The target is a Com family DNA-binding transcriptional regulator.

Target sequence: MQPIIINYKVRGIDIICRHCGNFESPTSAFLARFRLEGTGEHSAVLRCLSCQTSACIKRSALDTLTHARAG

Starting binder sequence: EEEEEEEEEEEELEEAEELIENIPGIPEIMRRLYKRGRLTREKARGYIRIIRDILRRLKNAGPRVRRKVRKFWEFIQAIEDSSGDAEEVIRILQ

Folding the sequences together gives this model.
């Protein structure tokens, strides 16, 4: 039961908040509708700015977001 | 015994299983937003696009995966039959 759905793509990711339906499909590390908070060694927290729902996400998701534009 | 060429297939199957577990929630979100009058045309288009991308990646998956996602293929087929209009999609969700 994951409160935030993440779909990994070749060019970016899709993020959907399961609680309120807020979504974003970023192709870079710039997020407009979600906030990346509190990063640990193995995970980070992603907050939906629409309904304030938070979820832990794996570091691999964080790495994909930060390296999406690295060439 | 050289089966290292199949490592890429195993990674794709693991990715497919994670995607399958995430798919069932999307129609539920759409129906919930629709009932409260918060499902915009742009959001509905985005969700349909995401579901279509996921199902396209699962097209090459084995019969077990295809069986699990059959309801979502039927859902997408109904959308295509309605000419892809977001309002018609919402009516199908009811």
């Amino acid at each position: 039961m994951q409160p935030i759905i993440i779909n990994y793509k070749v060019r970016g990711i899709d993020i959907i908040c399961r609680h309120c339906g807020n979504f974003e499909s970023p192709t870079s590390a710039f997020l407009a509708r979600f906030r990346l908070e509190g990063t640990g060694e193995h995970s980070a927290v992603l907050r939906c700015l629409s309904c304030q729902t938070s979820a832990c996400i794996k570091r691999s998701a964080l790495d994909t977001l930060t390296h999406a534009r690295a060439g | 015994e050289e089966e290292e060429e199949e490592e890429e297939e195993e990674e794709e199957l693991e990715e497919a299983e994670e995607l399958i577990e995430n798919i069932p929630g999307i129609p539920e979100i759409m129906r919930r937003l629709y009932k409260r009058g918060r499902l915009t045309r742009e959001k509905a288009r985005g969700y349909i696009r995401i579901i279509r991308d996921i199902l396209r990646r699962l097209k090459n998956a084995g019969p077990r995966v295809r069986r699990k996602v059959r309801k979502f293929w039927e859902f997408i087929q109904a959308i295509e039959d309605s000419s892809g209009d977001a309002e018609e999609v919402i009516r199908i969700l009811q």

All structures and binding changes described here are computational predictions, not experimental observations.

With the binder mutations E5T, I50V and R57K, predicted affinity rises. On the binder's second helix, I50 lay against target D14 and I16; the smaller valine keeps these contacts and also meets N7 and F23, suggesting a better fit. K57 preserves the arginine's hydrogen bonds to target N7 and the Y8 backbone. Position 5 is away from the interface, and binder K43 loses its packing against target F23. The mutations cannot be credited separately, and all three enter the parent sequence.

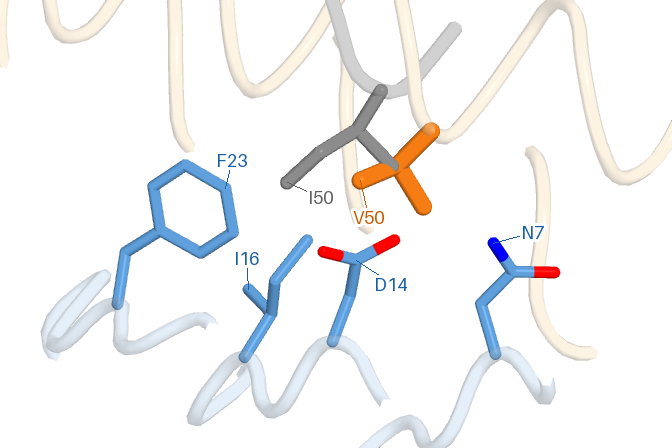
I50V beside target N7, D14, I16 and F23, with the old side chain in gray, the new one in orange and target residues in blue. These views use one predicted model apiece and draw its polar contacts as dashes; the description keeps to bonds found in a majority of the models.

I29L and R32D, both in the binder's first helix, leave predicted affinity about the same. Leucine retains the isoleucine's contact with target R18 and reaches G21 as well, while aspartate gives up the arginine's hydrogen bonds to the R18 and H19 backbone. The effects may cancel, or both may be small. The parent sequence is kept.

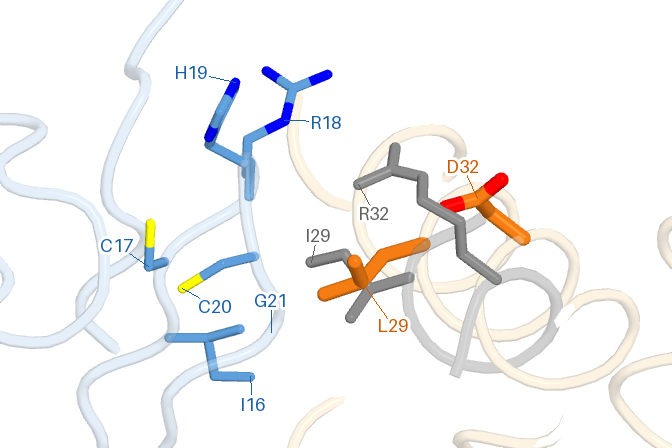
I29L and R32D with the target segment from I16 to G21.

The variant carrying P24I and E42R is a better predicted binder. Neither position makes a persistent contact with the target before or after, so the interface does not explain the gain. Replacing a proline could steady the first helix, but that is conjecture. Both mutations are carried forward.

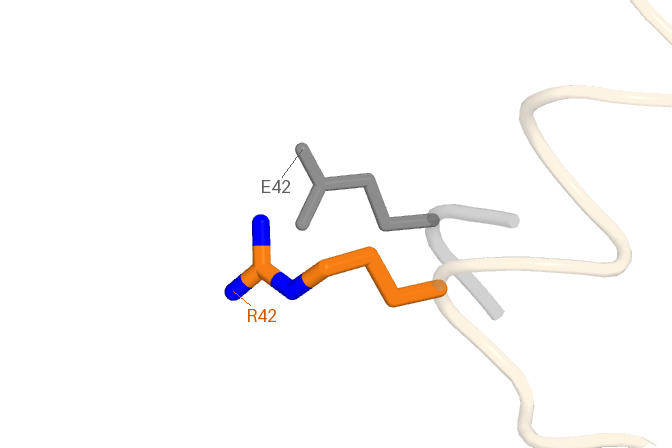
E42R, with no target residue near enough to be drawn.

When L33A, V50L and D53S are combined, predicted affinity falls sharply, and the model cannot place the binder reliably. In the parent sequence, L33 grazes target C20 and G21, V50 sits among N7, D14, I16 and F23, and D53 hydrogen-bonds to N7. Leucine might fit poorly where the β-branched valine and isoleucine were accommodated, but without a dependable structure the cause remains open. The variant is discarded.

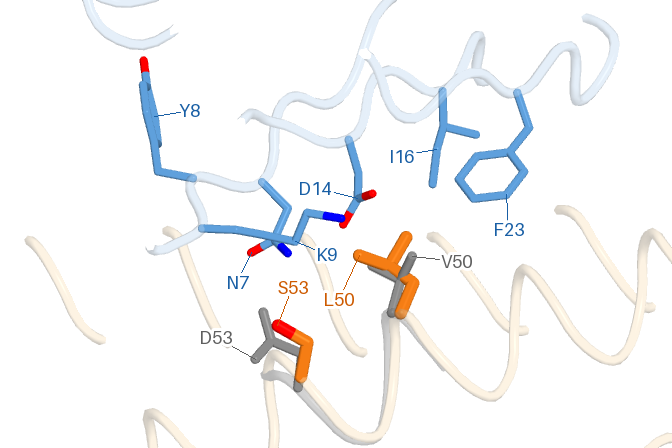
V50L and D53S near target N7, Y8, K9, D14, I16 and F23.

Pairing E18Q with D53S is expected to make little difference to affinity. Binder residue 18 trades a glancing contact with target I6 for one with Q2. Serine at 53 keeps the hydrogen bond to N7 and removes a negative charge close to target D14, with no evident net benefit. This tolerance suggests that D53S alone did not cause the preceding collapse. Neither mutation is adopted.

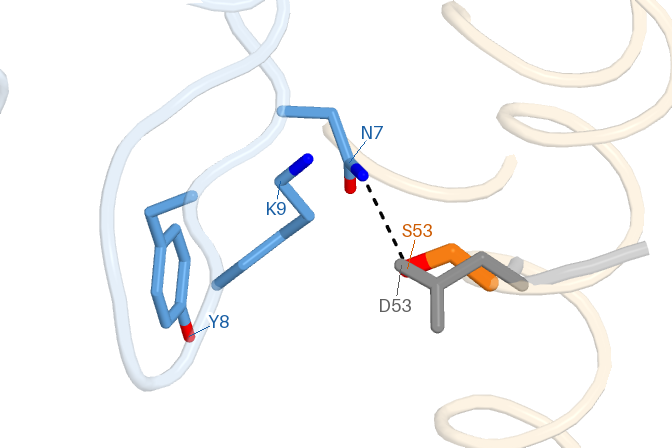
D53S beside target N7, Y8 and K9.

E21F with K57L gives a much poorer predicted binder. Phenylalanine extends the glutamate's contact with target M1 to Q2 and R18, adding a backbone hydrogen bond with R18, and binder E18 gains a salt bridge to target K58. Leucine at 57, however, has no side-chain donor and loses the bonds to N7 and the Y8 backbone. That loss plausibly outweighs the additions, and the parent sequence stands.

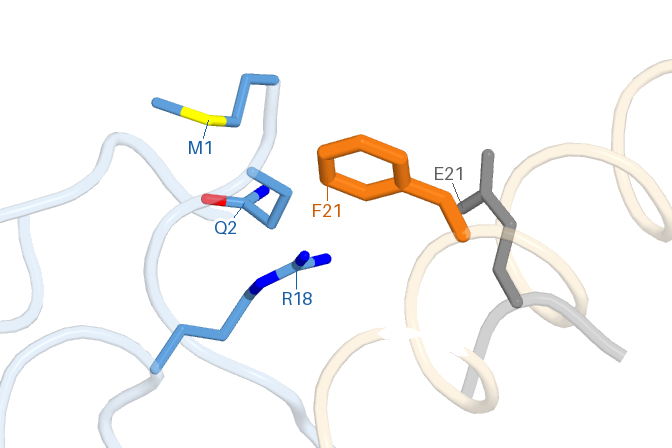
E21F with target M1, Q2 and R18.

Predicted affinity also falls steeply with E21I, R32T and K57Y. Isoleucine only brushes target M1, and threonine drops the arginine's hydrogen bond to the R18 backbone. Tyrosine rests against target V10 in place of lysine's bonds to N7 and Y8, while binder D53 also lets go of N7. Since losing R32 was tolerated earlier, the disrupted polar contacts around 57 are the likelier cause. The variant is rejected.

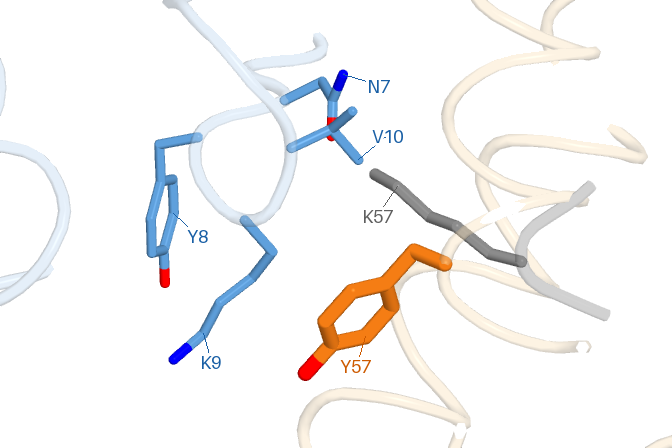
K57Y alongside target N7, Y8, K9 and V10.

Introducing L33K, K43R and F72H is expected to enhance affinity. Where leucine skimmed target C20 and G21, lysine hydrogen-bonds to the C20 backbone. Arginine at 43 turns a marginal contact with G21 into a backbone hydrogen bond and lies against F23, although it also approaches the like charge of target R33. Position 72, in the third helix, stays off the interface. Long donors reaching backbone carbonyls offer a reasonable explanation, though no mutation is isolated. All three join the parent sequence.

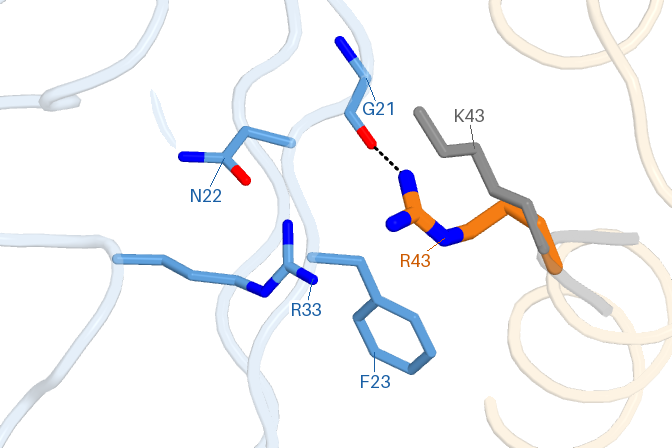
K43R among target G21, N22, F23 and R33.

The combination E21L, R43A and R49A is a poorer predicted binder. Position 21 remains peripheral, with a light touch on target R18. Alanine at 43 forfeits the contacts with G21 and F23, and alanine at 49 loses a salt bridge to target D14 and a hydrogen bond to S25. Relief from the positive charges of target R33 and K9 apparently does not compensate, nor does new packing between binder K33 and target G21. The mutations are dropped.

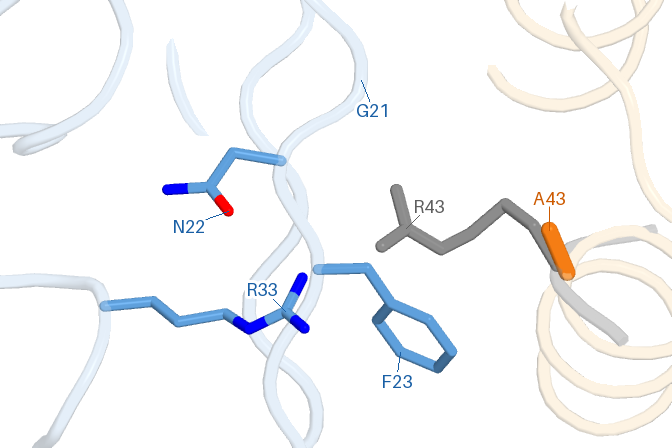
R43A with target G21, N22, F23 and R33.

R43A together with R49I is expected to reduce affinity severely, and no trustworthy bound arrangement emerges. Neither replacement can supply the arginines' polar bonds to target G21, D14 and S25. The previous variant lacked both arginines yet suffered less, so a branched hydrophobic residue may be especially ill suited to the charged surroundings of 49, although the variants also differ at 21. The parent sequence is unchanged.

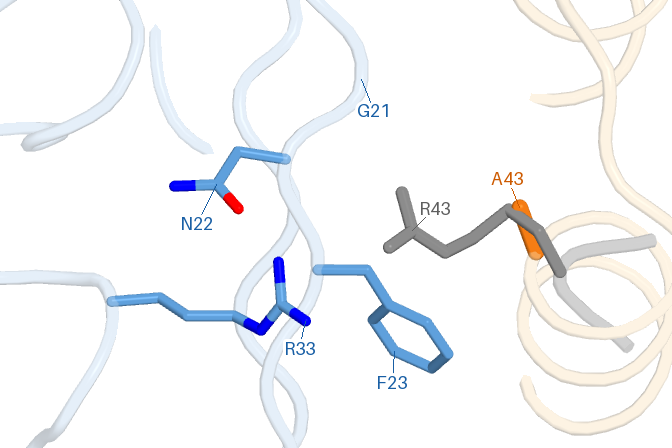
R43A, overlaid on the earlier design's pose, near target G21, N22, F23 and R33.

For E10A, E21D and R49S, predicted affinity falls. Binder position 10 lies outside the interface. Aspartate at 21 improves on the glutamate's faint contacts, meeting target M1 and forming a salt bridge and backbone hydrogen bond with R18; binder E18 also pairs with target K58. Serine at 49 merely grazes K9, having lost D14 and S25. With R43 intact, this points to R49 being valuable in its own right. The variant is set aside.

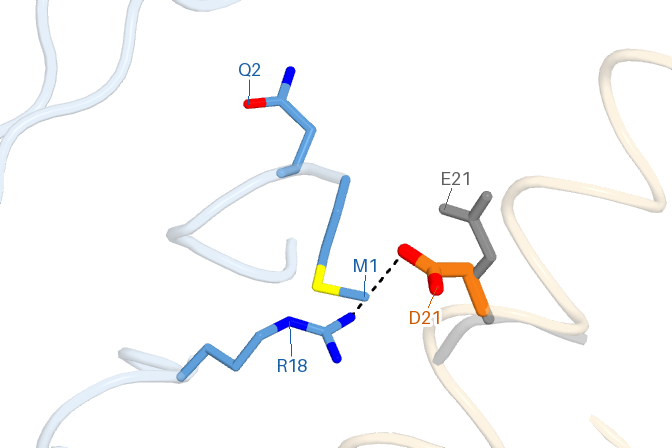
E21D beside target M1, Q2 and R18.

A variant with N22L and R32I is a far poorer predicted binder, with no reliably modelled complex. Binder N22 had rested against target I5, and R32 had bonded to the backbone of R18 and H19. Because R32D was tolerated alongside I29L, suspicion falls on N22L, though isoleucine at 32 could also be responsible. Neither is retained.

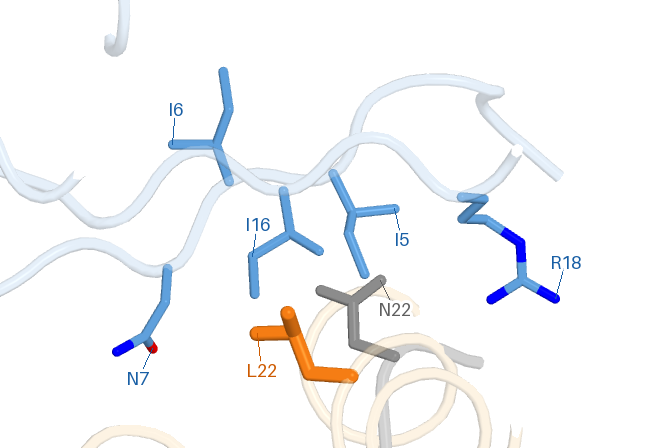
N22L near target I5, I6, N7, I16 and R18.

G46A and K57R are together expected to reduce affinity. Alanine makes fuller contact with target F23 than glycine did, while arginine keeps the hydrogen bond to the Y8 backbone but misses N7. Arginine reached both in the starting binder, so it is not inherently unsuitable; the added methyl group may shift how the second helix sits. The parent sequence stays.

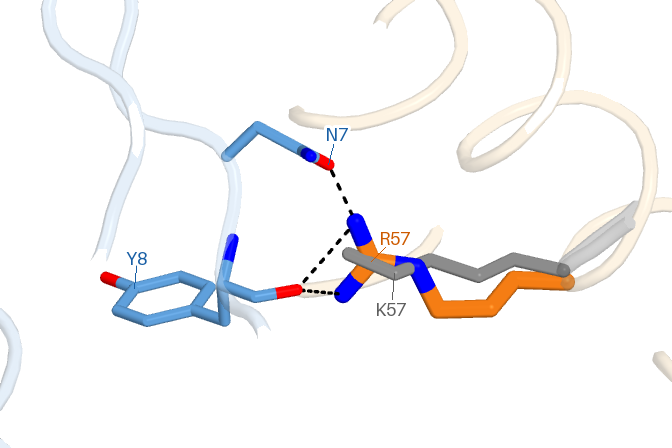
K57R next to target N7 and Y8.

Predicted affinity falls a long way with K33L, D53Y and K57S. Leucine at 33 surrenders the hydrogen bond to the target's C20 backbone. Tyrosine at 53 removes the charge near D14 and leans on N7, but serine at 57 appears too short to reach N7 or Y8. As before, losing the long basic residue at 57 accompanies a large decline, and the variant is not kept.

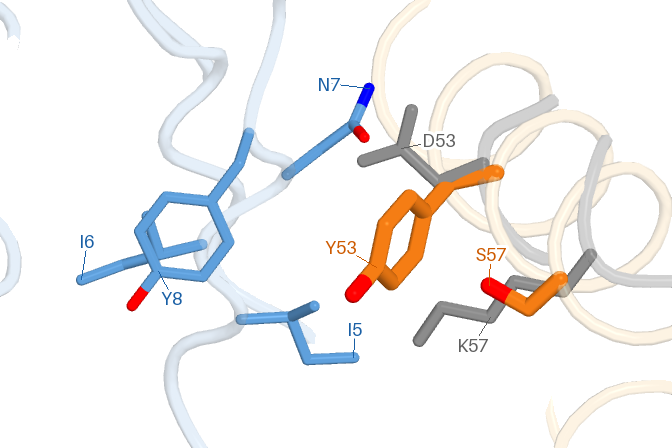
D53Y and K57S with target I5, I6, N7 and Y8, the old binder overlaid on the new pose.

E21D, I29V and R49S make a poorer predicted binder. Valine preserves the isoleucine's contact with target R18, and aspartate meets M1, this time without the R18 salt bridge. Serine at 49 again abandons D14 and S25, which probably costs more than is saved as binder D53 ceases to sit near target D14. The mutations are not carried forward.

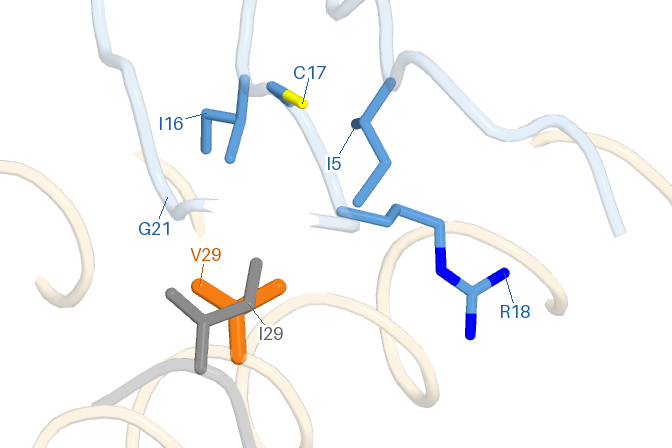
I29V with target I5, I16, C17, R18 and G21.

With E1N and I48L, predicted affinity rises. Position 1 is at the binder's amino terminus and 48 is in its second helix, and neither engages the target consistently in either form. Leucine's greater helix propensity might help, but the contacts offer no explanation. Both mutations enter the parent sequence.

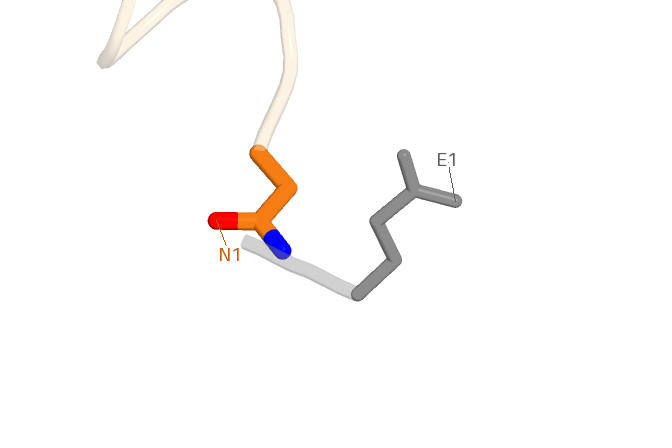
E1N, with the old binder overlaid on the new pose and no target residue close enough to show.

The set I26M, G46L and R49K is expected to reduce affinity. Methionine keeps the isoleucine's contacts with target I5 and I16, and leucine presses on F23 where glycine hardly reached. Lysine at 49 remains near the like charge of K9 but loses D14 and S25, suggesting that positive charge alone cannot replace arginine's reach and multiple donors. Elsewhere, binder E18 and E28 gain salt bridges to target K58 and R18, and binder N22 bonds to the I6 backbone, while binder Y47 leaves I16 and R32 releases H19. The parent sequence is retained.

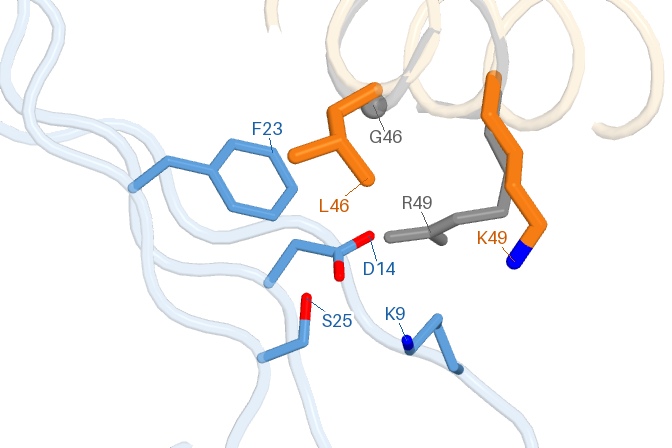
R49K and G46L near target K9, D14, F23 and S25.

The best design carries E1N, E5T, P24I, L33K, E42R, K43R, I48L, I50V, R57K and F72H. It is a far better predicted binder than the starting sequence, and its interface is modelled with confidence.

Final binder sequence: NEEETEEEEEEELEEAEELIENIIGIPEIMRRKYKRGRLTRRRARGYLRVIRDILRKLKNAGPRVRRKVRKHWEFIQAIEDSSGDAEEVIRILQ

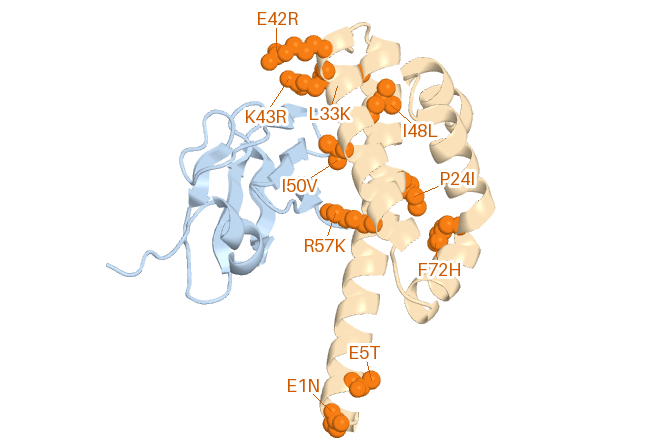
The final complex, with the target in pale blue, the binder in pale orange and side chains that differ from the start as orange spheres.

The predictions favor a binder that covers target I5, I16 and F23 with closely fitted side chains: N22 and I26 from the first helix, and Y47 and a compact V50 from the second, with an aliphatic residue at 29 against target R18. Around this patch they favor long hydrogen-bond donors. Binder K57 serves target N7 and Y8, R49 serves D14 and S25, and K33 and R43 join Y47 and the more replaceable R32 in bonding to the target backbone between R18 and G21. Position 53 accepts a small polar residue directed at N7.

The predictions disfavor hydrophobic or short residues at 57 and every replacement tried for R49. More tentatively, they argue against enlarging G46 or placing leucine at 22 or 50. Added peripheral contacts at 21 never rescued a variant that had lost the polar bonds at 49 or 57.